Shaping a minibinder for a HicB family antitoxin

The surface this binder covers on its target, a HicB family antitoxin from uncultured Megasphaera sp., is a mix of helices and loops. It is largely polar, with threonines, lysines and acidic side chains, and offers an exposed methionine as well. The binder, 87 residues long, lays two helices across it. All structures and outcomes here come from computer prediction, and none has been measured in the laboratory.

Target sequence: MKYAMQYVYPALFAQKKEGGYAIEFPDFPWLHAKGKTWTTAFAAAEEALNRWLWHAEEEGKALPRPTNPAALTPAADAFISLIKADTWEYRKKHDTRTIDRMITLPKWLDTMGQERAINYSMLLQSTLMEMFHHNH

Starting binder sequence: DMIQHLKNKIQFLEAHLAMQKQWKQEEADEKAEYEAQLKSMDQGDQEVRDDLEDNAEMAKTSIAEYDGNIADLQQQIAEAEAKLAAQ

Co-folded model of the target and the binder:
């Protein structure tokens, strides 16, 4: 597999004067998030990181090695948190895209499947998810 | 057989739609619990109130994302149904 699909990157949470937090990722300077409290900011950071990584995986992009948090020096009004991303789980919840595939199977199996009202698409999805989950 | 394929696709999409609706309902239930806790507090620690408001806002954001997913799946179902009707 080219991608791990599970990642951890540091994020800098900078407290704003009017309240709330702005988030920056040292390894992804274009990636930003915000929240009214550190809890909402954390969730927004997770969302932003997962979404960006998902699309980077789709485009075949090389991913940066995570910056060591010990090498970061946050400003006085900021702190560091580690953000986990799981693009497998993120896809399961958020990637609603589908494709159509033509399949071929032995006629005798198709007869049995039709008699039992088997939905081949649902069966194939379940089998593939189990197969790839075990290869984690 | 195109007819059977479309029926299978619609059933597949409907199962995904049901999952999105279930996840949305779970977030709605959590949001209601946070809001009930906020309503029962007269004067509490501001940090505790901020945490509850945050959790409710997070749930609201998740609900909006599930609504977007639901709309997309409903569109795919409508397109597959139109194709089936044209058969």

At the outset, the binder's first helix meets the target's Lys93, Asp100 and the stretch from Asn119 to Gln125. Its second helix runs past the target's Thr40, Ala43, Thr96 and Thr98. Substitutions are always in the binder, and each design is made from and compared with the working design, meaning the best one so far.

Could Leu13Thr/Met58His/Glu65Leu weaken the interaction with the target?

Result: Unlikely; predicted binding stays similar, and the starting sequence remains the working design. In the second helix, His58 keeps the methionine's contact with target Ala43 but loses target Thr40. Leu65 removes a negative charge from beside target Glu47, while Thr13 gives up a faint touch on target Thr98. Small gains and losses may cancel.

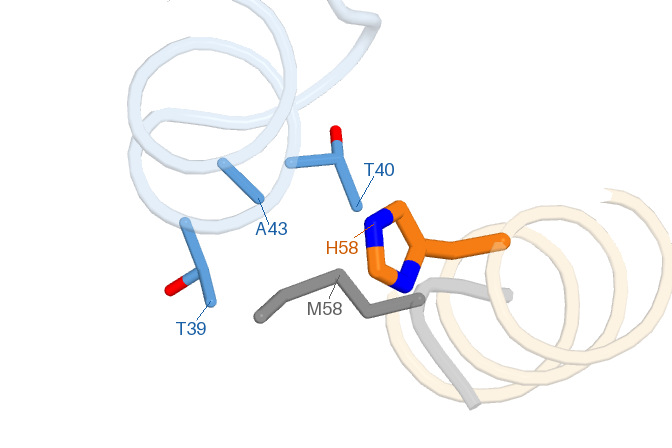
Met58His near target Thr39, Thr40 and Ala43, with the old side chain gray, the new one orange and target residues blue. These views use one predicted model apiece and draw its polar contacts as dashes; the text goes by what most predictions agree on, which may be fewer bonds.

Does His5Ile/Asp54His bring about stronger binding than the working design's?

Result: No, predicted binding weakens, and the pair is dropped. Binder His5 had been hydrogen bonded to target Asp100, and binder Asp54 to target Thr40. The variant cannot be placed reliably on the target, so its contacts cannot tell us which substitution is responsible.

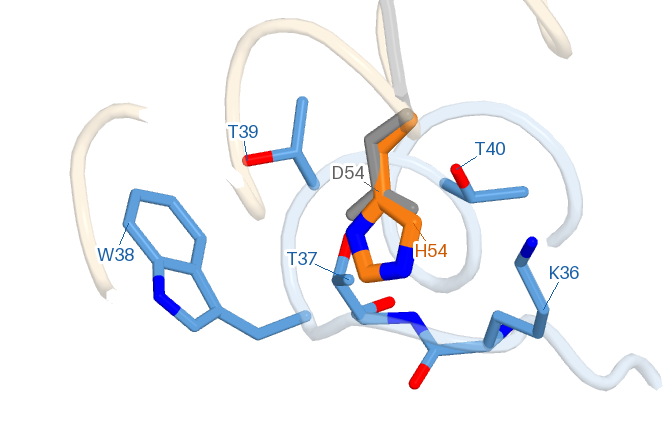
Asp54His laid onto the earlier design's pose, beside target Lys36, Thr37 and Thr40.

If Asn8Ser/Glu65Ile were made, would binding suffer?

Result: No, it is predicted to hold steady, and the working design is unchanged. Ser8, in the first helix, preserves a backbone hydrogen bond with target Asn119 but packs less than asparagine, and binder Gln11 slips off target Met122. Ile65 only grazes target Glu47 and His94. Again, removing the like charge brings no net gain.

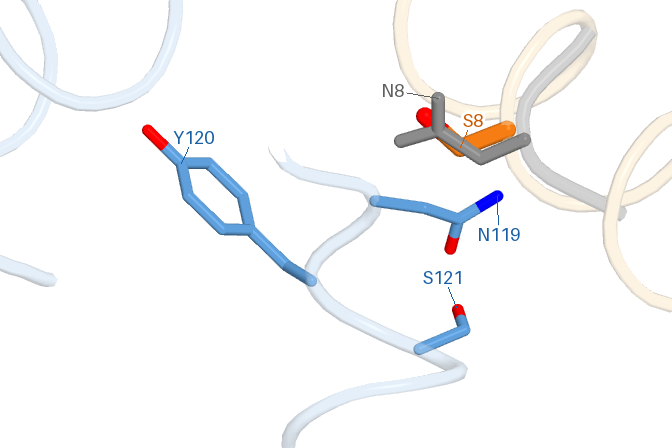
Asn8Ser beside target Asn119, Tyr120 and Ser121.

In which direction does His5Phe push binding?

Result: Upward in the prediction, and Phe5 joins the working design. Near the start of the first helix, phenylalanine gives up histidine's hydrogen bond to target Asp100 but still rests against that residue. Since this substitution stands alone, the bond is evidently dispensable. The gain may come from a nonpolar ring that is easier to take out of water.

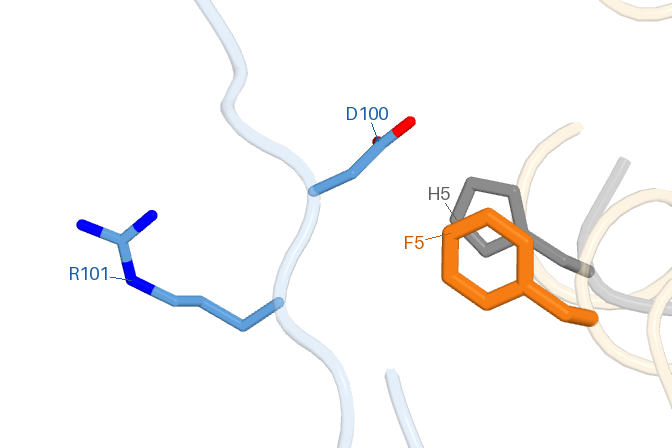
His5Phe beside target Asp100 and Arg101.

Could Phe5Trp/Asp50Glu/Asp51Glu weaken the interaction?

Result: Yes, the model suggests it does, and none is kept. Trp5 lies against target Asp100 as phenylalanine did. In the second helix, Glu50 has little hold on target Lys36, Glu51 loses aspartate's hydrogen bonds to target Thr37 and Thr39, and binder Glu53 loses its salt bridge to that lysine. Lengthening neighboring acids together may unsettle this polar cluster, although binder Met58 gains contact with target Thr40.

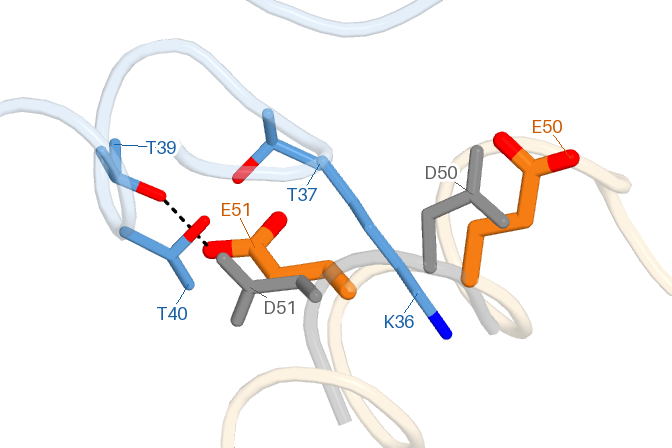
Asp50Glu and Asp51Glu near target Lys36, Thr37, Thr39 and Thr40.

Does His16Met/Glu47Leu/Glu53Tyr strengthen binding?

Result: No, computed binding weakens, so the working design stands. Met16, in the first helix, trades a hydrogen bond to target Gln125 for contact with target Thr96. The binder's Leu47 loses a marginal contact. Tyr53 cannot form glutamate's salt bridge with target Lys36, and binder Asp51 lets go of target Thr39. The lost charge pairing is a plausible cause.

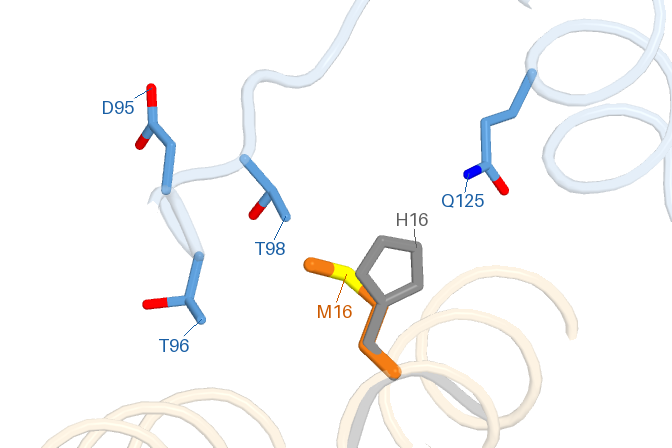
His16Met among target Asp95, Thr96, Thr98 and Gln125.

If Phe12Ile/Asp54Leu were made, would binding suffer?

Result: Yes, predicted binding falls sharply, and both are discarded. Binder Phe12 had covered target Ser121, Met122 and Gln125. Binder Asp54 had been hydrogen bonded to target Thr40 and the backbone of target Lys36, which a leucine side chain cannot do. No dependable pose emerges, as with the earlier change at 54, casting suspicion on that position.

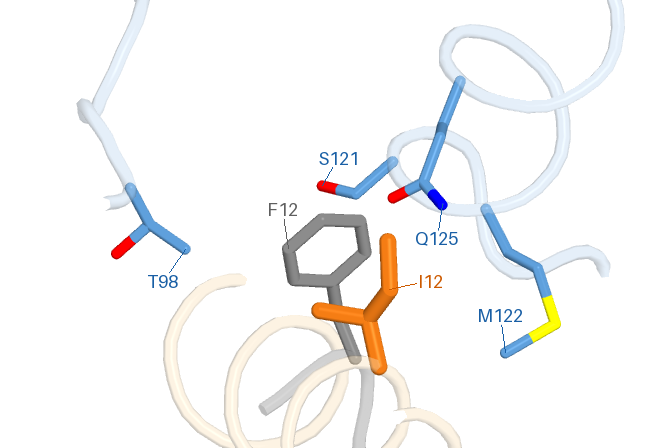
Phe12Ile near target Thr98, Ser121, Met122 and Gln125.

Which way does Phe12Val/Trp23Tyr push binding?

Result: Upward, by the model's estimate, and both enter the working design. Val12 still meets target Ser121 and Met122 but no longer reaches Gln125, while Tyr23 lies against target Lys93 as tryptophan did. Binder Gln20 gains contact with target Thr96, and binder Gln11 leaves target Met122. Smaller side chains may let the first helix settle better, though their separate contributions are unknown.

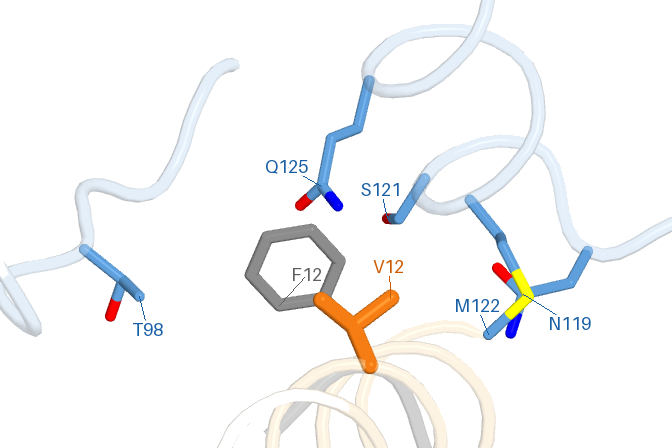
Phe12Val near target Asn119, Ser121, Met122 and Gln125.

Could Asp51Gln/Tyr66Val weaken the interaction?

Result: Yes, a large loss is predicted, and neither is retained. Neutral Gln51 fails to reproduce the hydrogen bonds to target Thr37 and Thr39, and Val66 falls short of target His94, which the tyrosine ring touched. Binder Asp50 and Glu53 also part from target Lys36. The second helix appears to loosen at separate sites.

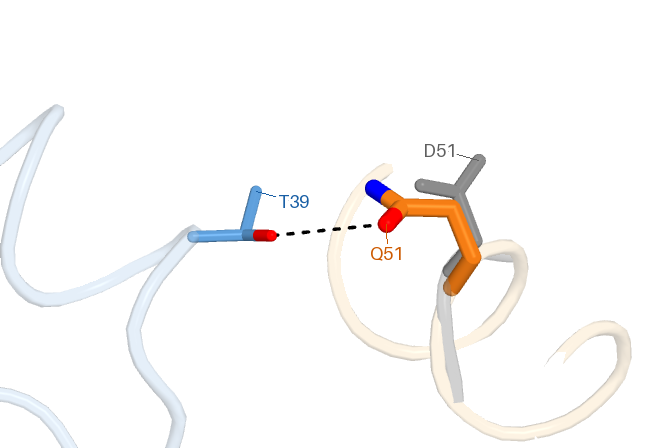
Asp51Gln near target Thr39, with the old binder laid onto the new pose.

Does Leu13Ile/Glu53Leu give stronger binding?

Result: No, modelled binding is much weaker, and the pair is set aside. Ile13 only brushes target Thr98, just as leucine did. Leu53 abandons the salt bridge to target Lys36, and binder Asp50 and Asp51 lose contacts with that lysine and target Thr39, respectively. This points toward position 53, where an acid may steady its neighbors.

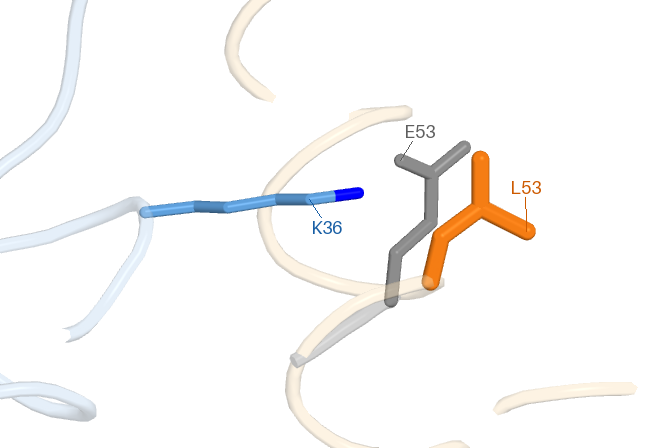
Glu53Leu beside target Lys36.

If Gln4Arg/Gln11Glu were made, would binding suffer?

Result: No, it is expected to improve, and the working design takes both. Binder Gln4 had no lasting contact, whereas the long, positive Arg4 forms a salt bridge with target Asp110 and lies along target Gln114, hydrogen bonding to it. Glu11 keeps glutamine's hydrogen bond to target Asn119. Arginine's added reach is the likelier explanation, though it is not tested alone.

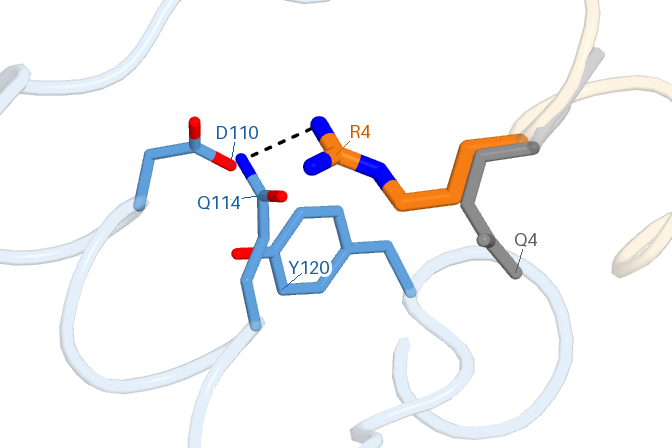
Gln4Arg near target Asp110, Gln114 and Tyr120.

In which direction does Arg4Lys/Asp50Ser push binding?

Result: Steeply downward in the prediction, so Arg4 and Asp50 stay. Lys4 holds on to target Gln114 but misses target Asp110, despite carrying the same charge as arginine. Ser50 makes scant contact with target Lys36. Binder Asp51 also loses its bond to target Thr39, and binder Tyr66 leaves target His94. Either substitution could be at fault.

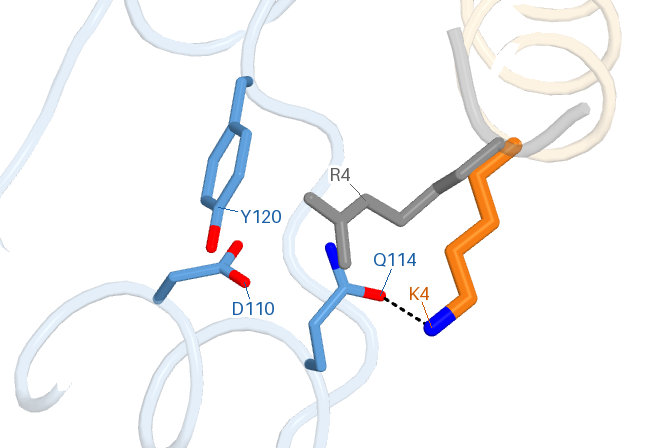
Arg4Lys near target Asp110, Gln114 and Tyr120.

Could Asp54Pro/Leu73Pro weaken the interaction?

Result: Yes, it is predicted to weaken greatly, and both are rejected. Pro54 touches target Lys36 and Thr37 without aspartate's hydrogen bonds, and binder Asp51 loses its own. Pro73 still meets target Thr96, and binder Asn69 gains a bond to target His94. Proline lacks the backbone hydrogen that helices rely on, so distortion of the second helix may add to the cost.

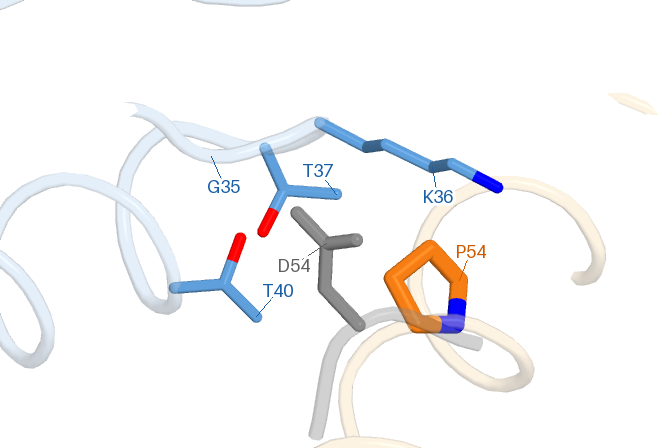
Asp54Pro among target Gly35, Lys36, Thr37 and Thr40.

Does Val12Ala/Glu53Asp bring about stronger binding?

Result: No, predicted binding weakens, and the working design stands. Ala12 keeps target Met122 but loses Ser121. Asp53 retains the negative charge yet, being shorter than glutamate, no longer forms the salt bridge with target Lys36. Both side chains seem to lack the necessary reach.

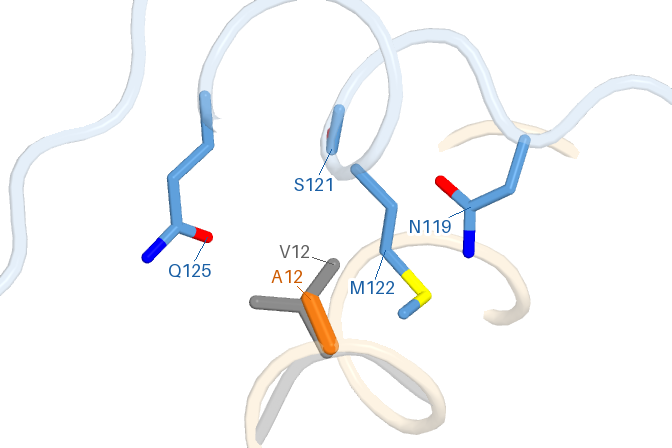
Val12Ala near target Asn119, Ser121, Met122 and Gln125.

If Asp50Glu/Met58Val were made, would binding suffer?

Result: Yes, the model expects it would, and neither is adopted. Glu50 drifts from target Lys36, and Val58 touches target Thr40 in place of Ala43. Binder Asp51 loses its hydrogen bonds to target Thr37 and Thr39. Extra length at 50 may fit poorly, and branched valine also suits a helix less well than methionine.

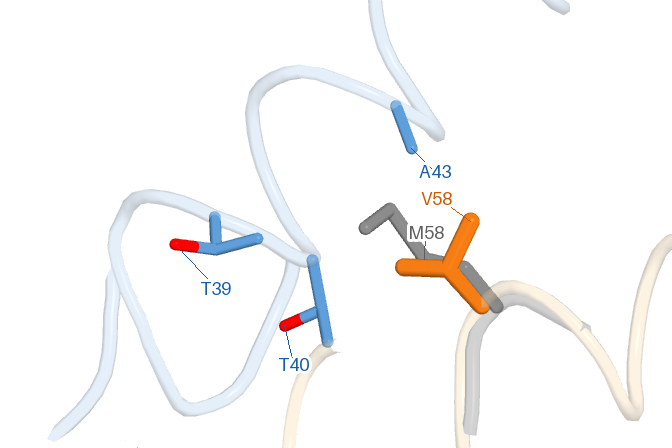
Met58Val near target Thr39, Thr40 and Ala43, with the old binder laid onto the new pose.

Which way does His16Met/Asp51Glu/Tyr66Phe push binding?

Result: Upward, as computed, and all three pass into the working design. Met16 exchanges the bond to target Gln125 for a place against target Thr96 and Thr98, whose methyl groups suit a nonpolar neighbor. Glu51 bonds to target Thr39 and touches Thr40, giving up Thr37. Phe66 spans target Lys93 as well as His94. Binder Asp72 and Gln76 lose hydrogen bonds to target Thr96. Met16 and Glu51 each appeared in a weaker design earlier, so the accompanying substitutions seem to matter.

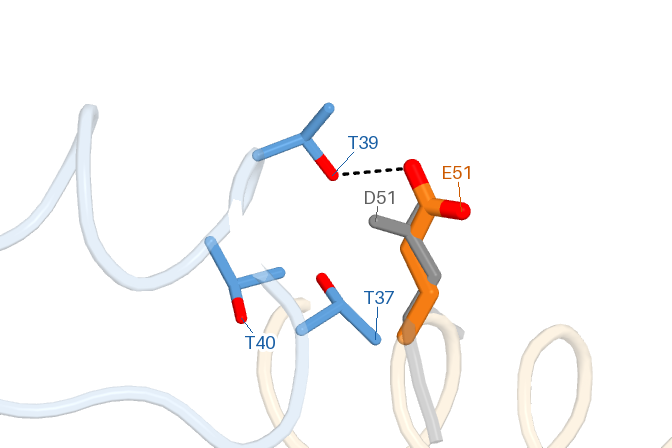
Asp51Glu near target Thr37, Thr39 and Thr40.

Could Lys9Leu/Glu51Leu/Asp54Met weaken the interaction?

Result: Yes, severely in the prediction, and all are dropped. Nonpolar side chains replace binder Lys9, which paired with target Asp100, and binder Glu51 and Asp54, which bonded to target Thr39, Thr40 and the Lys36 backbone. The model finds no trustworthy placement, plausibly because those polar groups are left without partners.

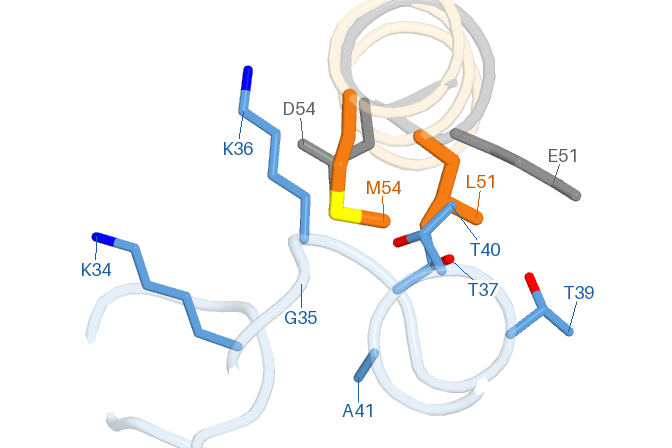
Glu51Leu and Asp54Met laid onto the earlier design's pose, near target Lys36, Thr37, Thr39 and Thr40.

Does Gln37Glu strengthen binding?

Result: No, predicted binding is about the same, and Gln37 stays. Neither side chain at this position in the binder's first helix engages the target, so the added charge probably just faces water.

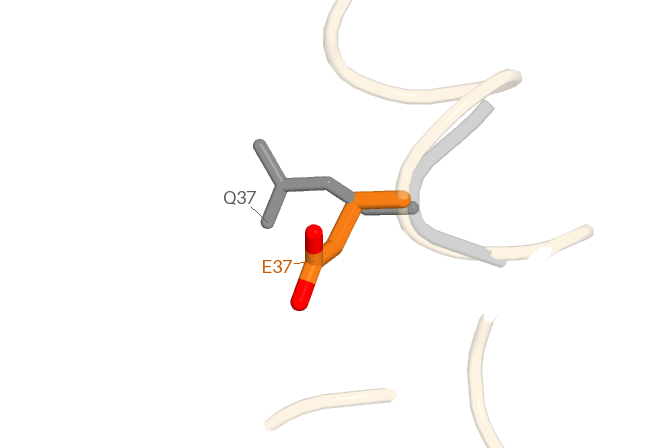
Gln37Glu, with no target residue close enough to draw.

If Gln20Phe/Lys31Phe were made, would binding suffer?

Result: No, it is expected to hold steady, and the pair is not carried forward. Phe20 rests on target Lys93 and Thr96 but forfeits glutamine's hydrogen bond to the Lys93 backbone. Binder position 31 stays clear of the target. Binder Asp72 and Gln76 regain bonds to target Thr96 while binder Phe66 leaves target His94, so the changes may balance.

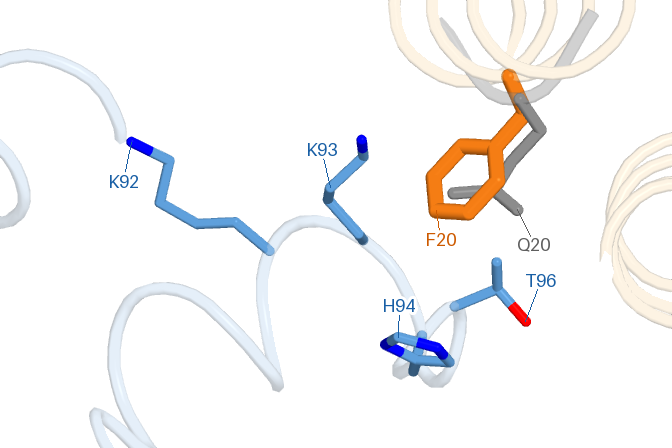
Gln20Phe near target Lys92, Lys93, His94 and Thr96.

The best design overall carries Gln4Arg/His5Phe/Gln11Glu/Phe12Val/His16Met/Trp23Tyr/Asp51Glu/Tyr66Phe. It is predicted to bind far better than the starting design, with a confidently modelled interface.

Final binder sequence: DMIRFLKNKIEVLEAMLAMQKQYKQEEADEKAEYEAQLKSMDQGDQEVRDELEDNAEMAKTSIAEFDGNIADLQQQIAEAEAKLAAQ

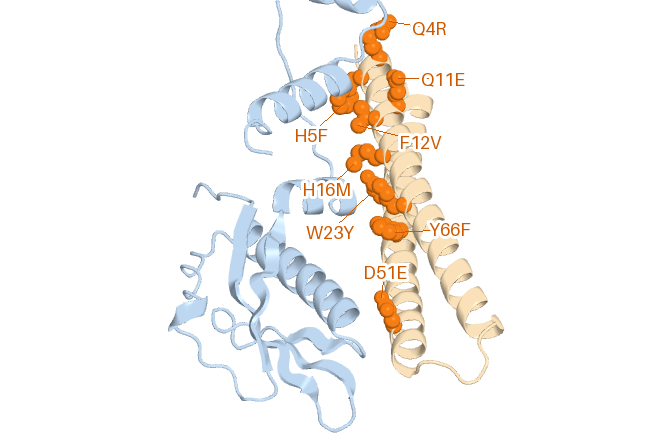
The whole final complex, with the target pale blue, the binder pale orange and side chains that differ from the start as orange spheres.

What does this target want from a binder? The predictions favor an acidic cluster on the second helix, facing the target from Lys36 to Thr40. Binder Asp50 sits against the target lysine, Glu53 forms a salt bridge with it, and Asp54 bonds to its backbone and to target Thr40. Binder position 51 can be aspartate or glutamate, bonding to target Thr39. Every design that alters 50, 53 or 54 fares worse, although each carries other substitutions too.

Along the first helix, the predictions favor Phe5 and Lys9 at target Asp100, hydrogen bonding to target Asn119 from positions 8 and 11, and a compact Val12 at target Ser121 and Met122. Arginine is preferred at 4, though the final model shows only its contact with target Gln114, leaving the salt bridge to target Asp110 uncertain. Binder Met16 suits the target's Thr96 and Thr98, and rings at binder positions 23 and 66 suit the target's Lys93 and His94. Of the retained substitutions, only Phe5 is shown to help on its own.

The predictions argue against nonpolar replacements in the acidic cluster, a shorter acid at 53 and prolines within the second helix. They show no net benefit from removing binder Glu65, which in the final model sits near target Glu47 but also pairs with target Arg51 and bonds to target His94.